Student: The target is the delta subunit of methyl-viologen-reducing hydrogenase from Moorella.

Its sequence is: MTNSQEQIIAFCCRHSARRAADRAALEGLALPGAVRLVNVPCSGRISMELILKALEDGAPGVLVLGCHPGACHHLYGSDRARERVTAVRQRLQEAGLNPARVAFASLGPDNAADLTRLLADFVESSWVLTPLASEP

The starting minibinder is: SREVIRFIERALEVYRNTDSLDESMRAVAEARAVLNSVDVGGGDRVAADFRTLERLYNEIDKDSDDDRILFRVAIKKNLRLMIRTLEANQ

Co-folded model of the target and the binder:
């Protein structure tokens, strides 16, 4: 199922987005099937290499979900993640690739409805941009 | 245009079977040579895509893991786009 195996990768901080995802499940909120949630201890540890590797492996988009500013368990992890996504987006643009395929968002652990909305919006955006192979 | 597509598909196969950027770009160059030998719909767009790959290859730090991965993303994207462009113009 090569075409149906290309899922958006959403890196979820243990202290925020992962907990929001668990809450969404308890509340019966649907999470998009086109997104694969990947748990990480802290979004600040997500390297540029990891993001680029996900794209190389076929992901049409990568979403990095971190804590709100000031709420990060590691103090500056979310800020580092935001900066790294910015750098990846710049490198993508320089390579003639759409920078919108990689995004950062902050999320609180109780924000289950916001999580579902964020994921749905990102799926829609990635779908409109089409799979990486068909990007203009 | 089927011959050009065939060579681009061969370049994708090389890409899948090796991490060597040089091997991948040799296969890309063969596909470009075939494109240059024929007059096909969408050929100008595909030629621009080849130029983009060649420019990026010359600009990246081939010793940098990040740049090597970035280039591999670019190869995959551009080769697939080339095929789609040629098929749409048949």
């Amino acid at each position: 199922m090569t075409n149906s195996q290309e899922q958006i990768i959403a890196f979820c901080c243990r202290h925020s987005a992962r907990r929001a995802a668990d809450r969404a499940a308890l509340e019966g909120l649907a999470l998009p099937g086109a997104v694969r949630l990947v748990n990480v201890p802290c979004s600040g540890r997500i390297s540029m290499e990891l993001i680029l590797k996900a794209l190389e492996d076929g992901a049409p988009g990568v979403l990095v979900l971190g804590c709100h500013p000031g709420a990060c368990h590691h103090l500056y992890g979310s800020d580092r993640a935001r900066e790294r996504v910015t750098a990846v987006r710049q490198r993508l643009q320089e390579a003639g690739l759409n920078p919108a395929r990689v995004a950062f968002a902050s999320l609180g652990p109780d924000n289950a409805a916001d999580l579902t909305r964020l994921l749905a919006d990102f799926v829609e955006s990635s779908w409109v941009l089409t799979p990486l192979a068909s990007e203009p | 245009s089927r011959e050009v597509i065939r060579f681009i598909e061969r370049a994708l196969e090389v890409y899948r079977n090796t991490d060597s950027l040089d091997e991948s770009m040799r296969a890309v160059a063969e596909a470009r040579a075939v494109l240059n030998s024929v007059d096909v719909g969408g050929g100008d767009r595909v030629a621009a895509d080849f130029r983009t790959l060649e420019r990026l290859y010359n600009e990246i730090d081939k010793d940098s893991d990040d740049d090597r991965i970035l280039f591999r993303v670019a190869i995959k994207k551009n080769l697939r786009l080339m095929i789609r462009t040629l098929e749409a113009n048949q």

Every verdict on binding here comes from evaluating predicted structures, so both structures and outcomes are computed, not measured.

What does the first step, D65E in the binder, do?

Tutor: Predicted binding is essentially unchanged. D65, on binder helix 4, sits near the target's E49, another negative charge. Glutamate is longer but keeps those like charges close, so any repulsion probably persists. The starting design remains the template, the best design so far, on which each step builds.

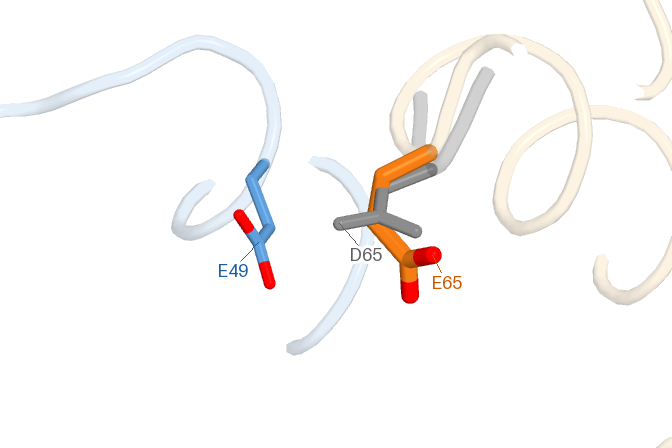
D65E is shown near the target's E49, with the old side chain in gray, the new one in orange and the target residue in blue. The close-ups each come from a single predicted structure, whose polar contacts are dashed; only those that persist from model to model count as bonds in the text.

Student: What about L56I, on helix 3?

Tutor: It comes out behind in the prediction. L56 rests against the target's A95, and with isoleucine the binder has no reliable placement. Both residues are hydrophobic, but isoleucine branches nearer the backbone, which may spoil the fit. Leucine stays.

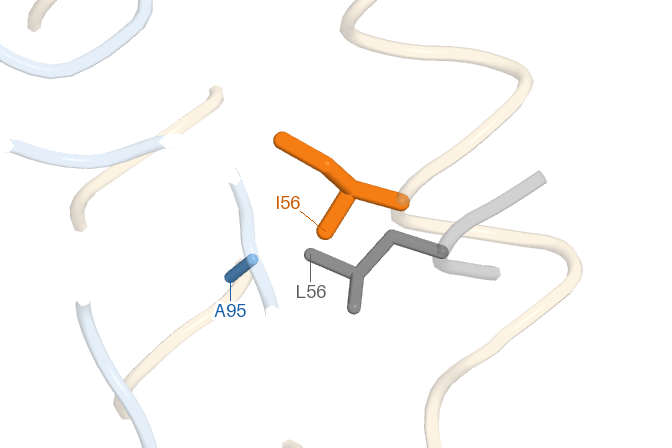
L56I is shown beside the target's A95.

Student: And A74P, on helix 4?

Tutor: That is predicted to diminish binding. A74 only grazes the target's L97, yet the proline variant yields no convincing complex. Proline cannot donate a backbone hydrogen bond, so it likely distorts the helix that carries most of the interface. The template keeps alanine.

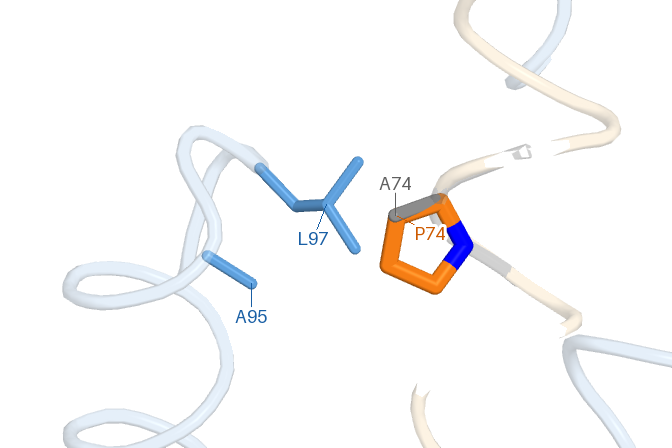
A74P is overlaid on the template's pose, near the target's A95 and L97.

Student: How does D66V fare?

Tutor: It is predicted to bind far better. D66, on helix 4, lies against the target's M48 while holding a negative charge near its E49. Valine contacts both, and elsewhere the binder's Y15 gains a hydrogen bond to the target's E56. The likely explanation is that valine removes the repulsion and offers methionine a nonpolar neighbor. D66V enters the template.

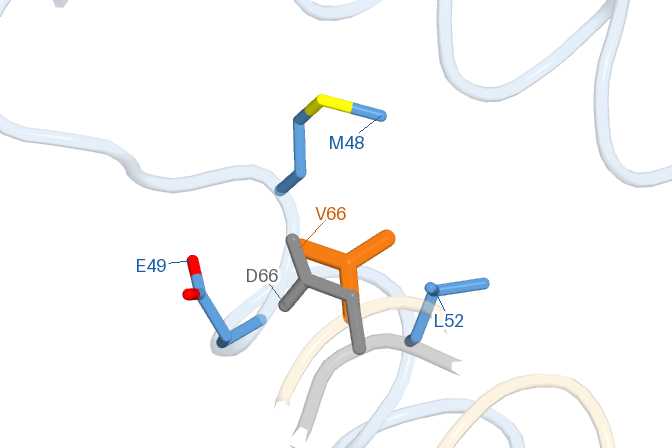
D66V is shown with the target's M48, E49 and L52.

Student: What happens with D67Y and K76R together?

Tutor: The pair is computed to be strongly unfavorable and is dropped. On helix 4, D67 forms a salt bridge with the target's R91, and K76 donates a hydrogen bond to the backbone of the target's E56. The variant has no dependable binding position. Disturbing either polar link could be responsible, and this step cannot separate them.

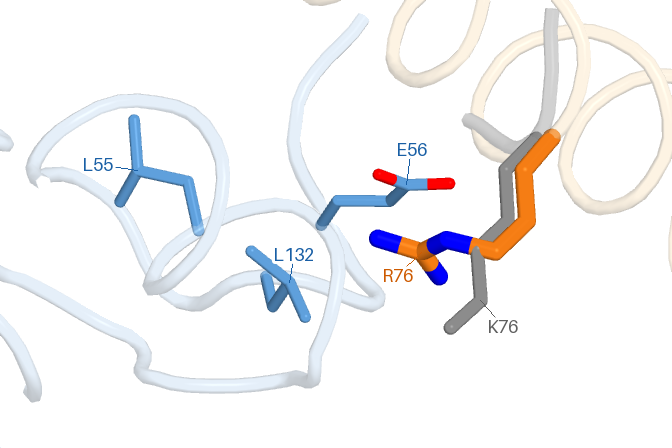
K76R is overlaid on the template's pose, with the target's L55, E56 and L132.

Student: Suppose the mutations are I69L and A74L.

Tutor: That variant comes out far behind in the prediction. On helix 4, L69 retains isoleucine's contacts with the target's E49 and L52 and adds K53, while L74 presses on the target's A95 and L97. However, the binder's L56 loses the target's A95, and its L70 loses the target's L92. Extra bulk at 74 may wedge these surfaces apart, though neither mutation is tested alone. Neither is kept.

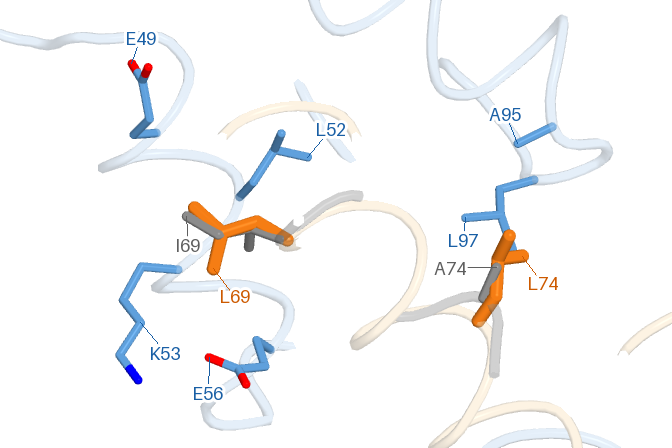
I69L and A74L are shown with the target's E49, L52, K53, E56, A95 and L97.

Student: What does L70Y do?

Tutor: It comes out about level in the prediction. L70, on helix 4, nestles among the target's L52, R91, L92 and A95. Tyrosine gives up L92 but hydrogen-bonds to the backbone of R91. Elsewhere, the binder's T52 meets the target's A95, and the binder's R55 and N78 hydrogen-bond to the target backbone at E94 and A95, respectively. These gains may only offset the lost hydrophobic contact and the cost of shedding water. The template is unchanged.

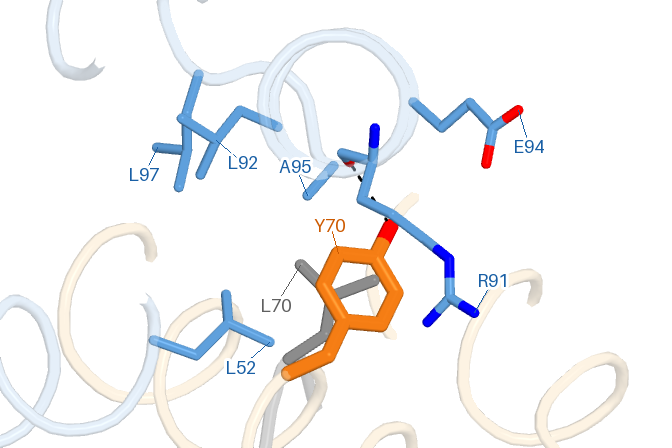
L70Y is shown among the target's L52, R91, L92, E94, A95 and L97.

Student: And I69L paired with V73I?

Tutor: The computed effect is roughly neutral, so neither is adopted. L69 adds contacts with the target's K53 and E56. V73, a turn along the helix, touches the target's L55, E56 and L97, and isoleucine also reaches L52. Against that, the binder's K76 loses its hydrogen bond to the target backbone. Since I69L is tolerated here, A74L looks the likelier cause of the earlier setback.

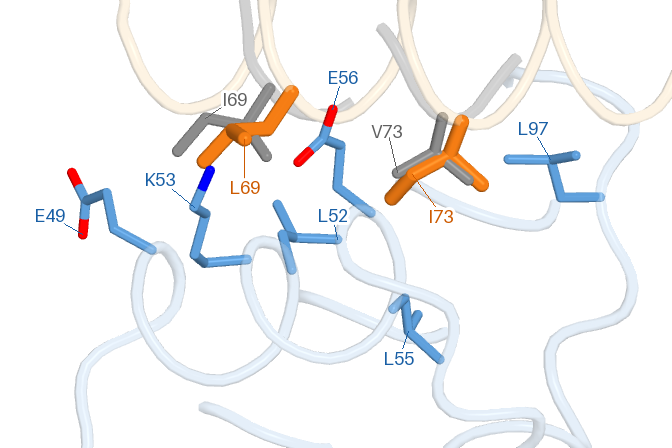
V73I and I69L are shown with the target's E49, L52, K53, L55, E56 and L97.

Student: How about L70E with K76R?

Tutor: Together they are predicted to diminish binding sharply, and no credible complex emerges. Glutamate would put a charge where leucine meets the target's nonpolar L52, L92 and A95, a cost that nearby R91 may not repay. K76R could also disturb the hydrogen bond to the target's E56, so the cause is uncertain. Both are discarded.

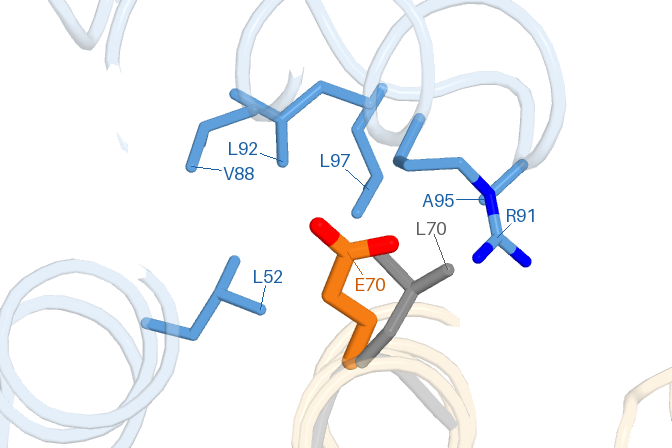
L70E is overlaid on the template's pose, among the target's L52, V88, R91, L92, A95 and L97.

Student: What is the outcome for R84N?

Tutor: It is predicted to bind about as well as the template, which stays as it is. R84, far along helix 4, only brushes the target's A133 and S134, and asparagine just skims A133. Such marginal contacts probably contribute little.

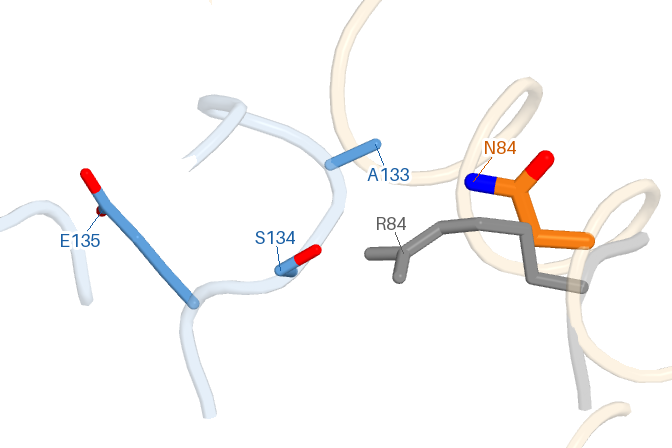
R84N is shown near the target's A133, S134 and E135.

Student: What about L70F plus R72K?

Tutor: The prediction puts it about even, so the template holds. Phenylalanine keeps the target's R91 and A95 but loses L52 and L92. Lysine at 72 preserves arginine's salt bridge with the target's E56, suggesting that either positive side chain serves. The binder's T52 and R55 gain contacts with the target's A95 and E94, while the binder's K77 comes near the target's R101, a like charge. Gains and losses may cancel.

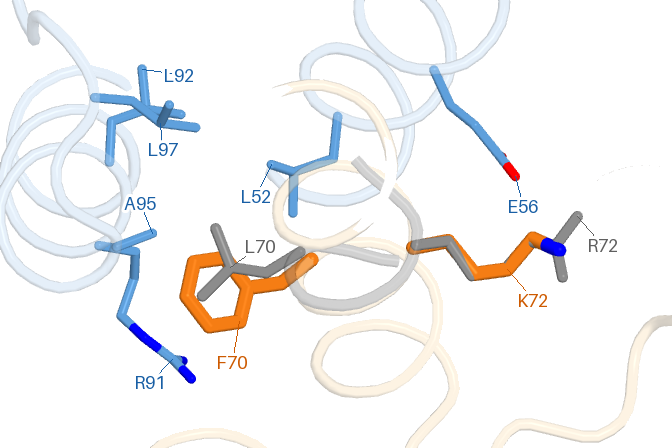
L70F and R72K are shown with the target's L52, E56, R91, L92, A95 and L97.

Student: And L70W with K76R?

Tutor: This variant is predicted to bind far worse and is set aside. It cannot be placed with confidence, so its contacts are unknown. Tryptophan may be too large for leucine's spot between the target's L52 and A95. But every variant containing K76R has fallen far behind, so arginine at the target's E56 backbone is also suspect.

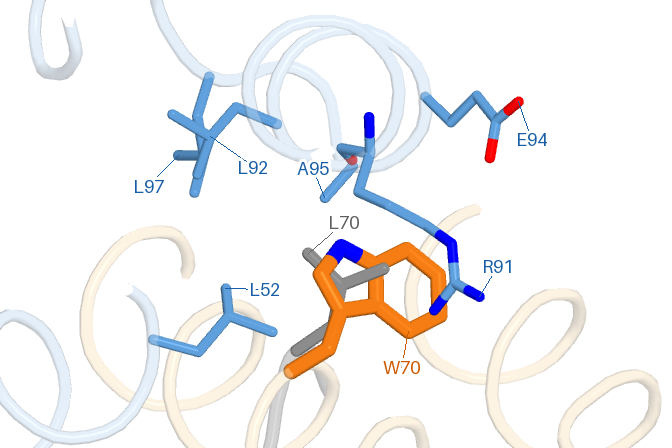
L70W is shown with the target's L52, R91, L92, E94, A95 and L97.

Student: What if L70Y is combined with K77S?

Tutor: The combination is predicted to boost binding, and both mutations join the template. Y70 again trades the target's L92 for a hydrogen bond to the R91 backbone. K77, on helix 4, touches the target's L97 and E135 and hydrogen-bonds to its P136 backbone; serine keeps L97 and hydrogen-bonds to R101 instead.

The binder also shifts. Its T52, R55 and I69 gain contacts with the target's A95, E94 and E56, respectively, while its Y15 and K76 lose their hydrogen bonds to E56. Since L70Y alone is neutral, K77S appears to make the difference, at least alongside tyrosine. A small, uncharged polar residue plausibly suits the positive R101 better than lysine does.

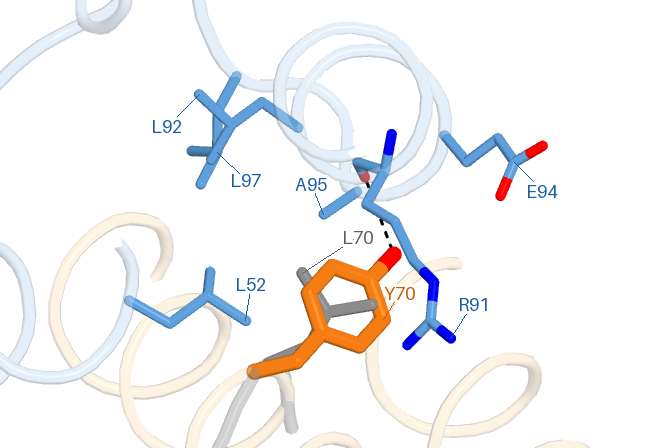
L70Y is shown against the target's L52, R91, L92, E94, A95 and L97.

Student: From there, how do Y70I and V73A fare?

Tutor: They come out far behind in the prediction, with no trustworthy binding position. Isoleucine cannot supply tyrosine's hydrogen bond to the target's R91 backbone, and alanine offers less surface than valine to the target's L55 and E56. Trimming both probably leaves the center of the interface underfilled, though their shares are unclear. Y70 and V73 remain.

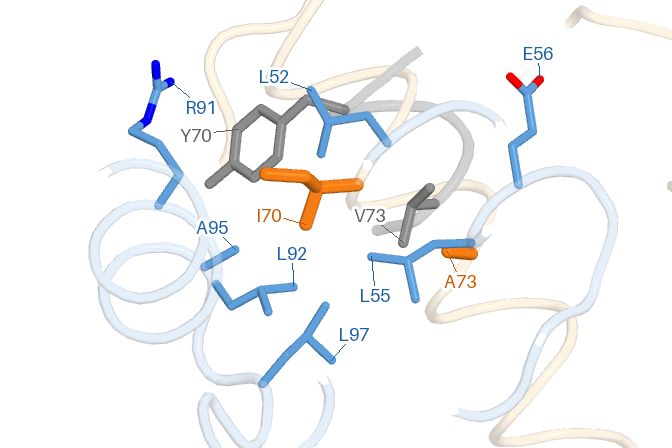
Y70I and V73A are shown with the target's L52, L55, E56, R91, L92, A95 and L97.

Student: What does D67Y do by itself?

Tutor: Predicted binding hardly moves, and the template keeps D67. The salt bridge with the target's R91 becomes a hydrogen bond, and the binder's V66 picks up contact with the target's E49. A negative charge thus seems optional at 67. This casts more suspicion on K76R in the earlier pairing, although the template has since changed.

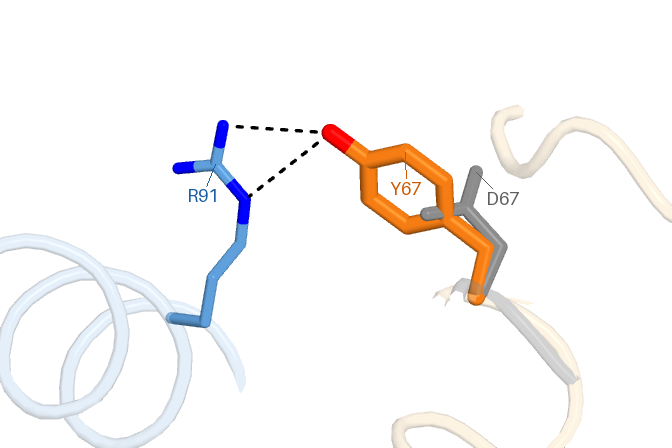
D67Y is shown beside the target's R91.

Student: And Y70A?

Tutor: It is computed to be highly unfavorable. Tyrosine spans the target's L52, R91 and A95, and with alanine no reliable complex is found. A methyl group can neither cover that patch nor form the hydrogen bond, so this single mutation suggests that position 70 is an anchor needing substantial bulk. Tyrosine stays.

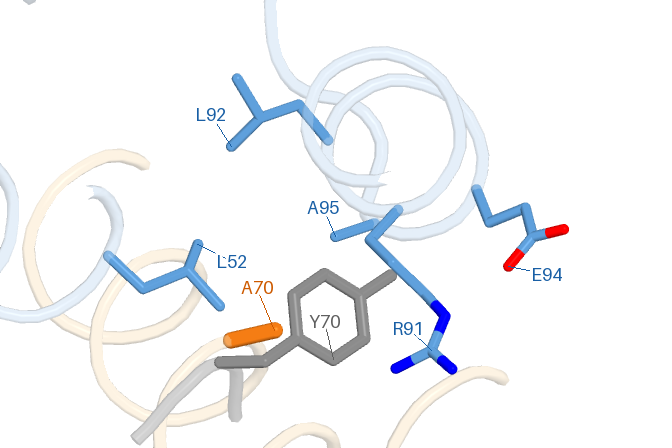
Y70A is shown with the target's L52, R91, L92, E94 and A95.

Student: How does A74E turn out?

Tutor: It is predicted to bind much worse and is rejected. Alanine lightly touches the target's A95 and L97, whereas glutamate leaves the binder's placement uncertain. A larger, charged group probably fits poorly in this tight, nonpolar space. Together with the proline and leucine variants, this argues for a small, helix-friendly residue.

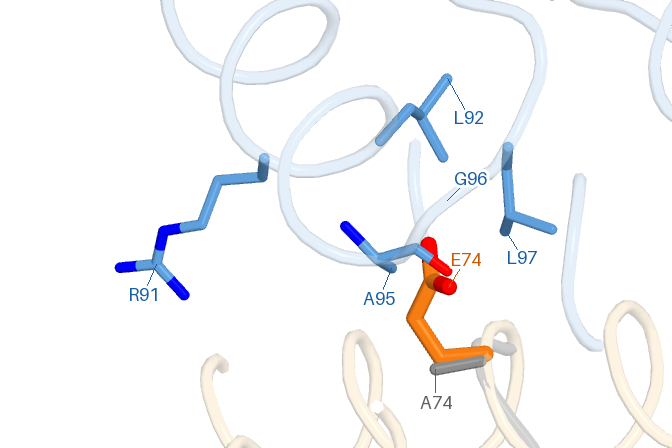
A74E is overlaid on the template's pose, near the target's R91, L92, A95, G96 and L97.

Student: What about T52I in the binder?

Tutor: It comes out neither ahead nor behind in the prediction, so threonine stays. Both side chains lean on the target's A95 from helix 3, and making that contact more hydrophobic apparently adds little.

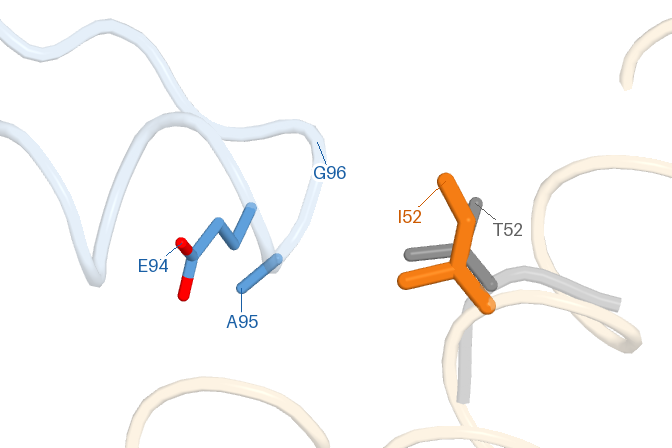
T52I is shown with the target's E94, A95 and G96.

Student: Which design is best overall?

Tutor: The one carrying D66V, L70Y and K77S. It is predicted to bind far better than the starting design, and its interface is modelled with confidence.

Its sequence is: SREVIRFIERALEVYRNTDSLDESMRAVAEARAVLNSVDVGGGDRVAADFRTLERLYNEIDKDSDVDRIYFRVAIKSNLRLMIRTLEANQ

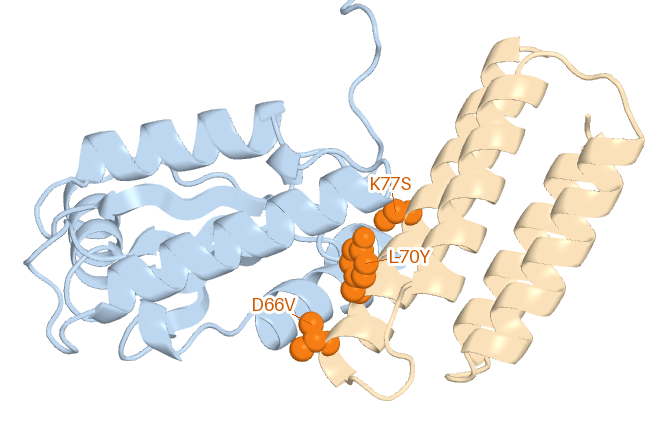
The whole final complex is shown with the target in pale blue, the binder in pale orange and the side chains from D66V, L70Y and K77S as orange spheres.

Student: So what does this target want from a binder?

Tutor: The predictions favor a hydrophobic face on binder helix 4, with I69 and V73 covering the target around L52 and L55, supported by T52 and L56 of helix 3 against the target's A95. Binder position 70 needs a sizable, mostly nonpolar side chain: tyrosine and leucine serve, as apparently does phenylalanine. Valine is favored over aspartate at 66, beside the target's M48 and E49, and serine over lysine at 77, near the target's R101, at least with Y70 present. Around this core, the favored designs keep a positive residue at 72 for the target's E56, and a salt bridge or hydrogen bond from 67 to the target's R91.

The predictions advise against alanine at binder position 70, isoleucine at 56, and proline, glutamate or probably any bulky residue at 74. K76R, V73A, and glutamate, tryptophan or isoleucine at 70 also deserve caution, although each is seen only alongside another mutation.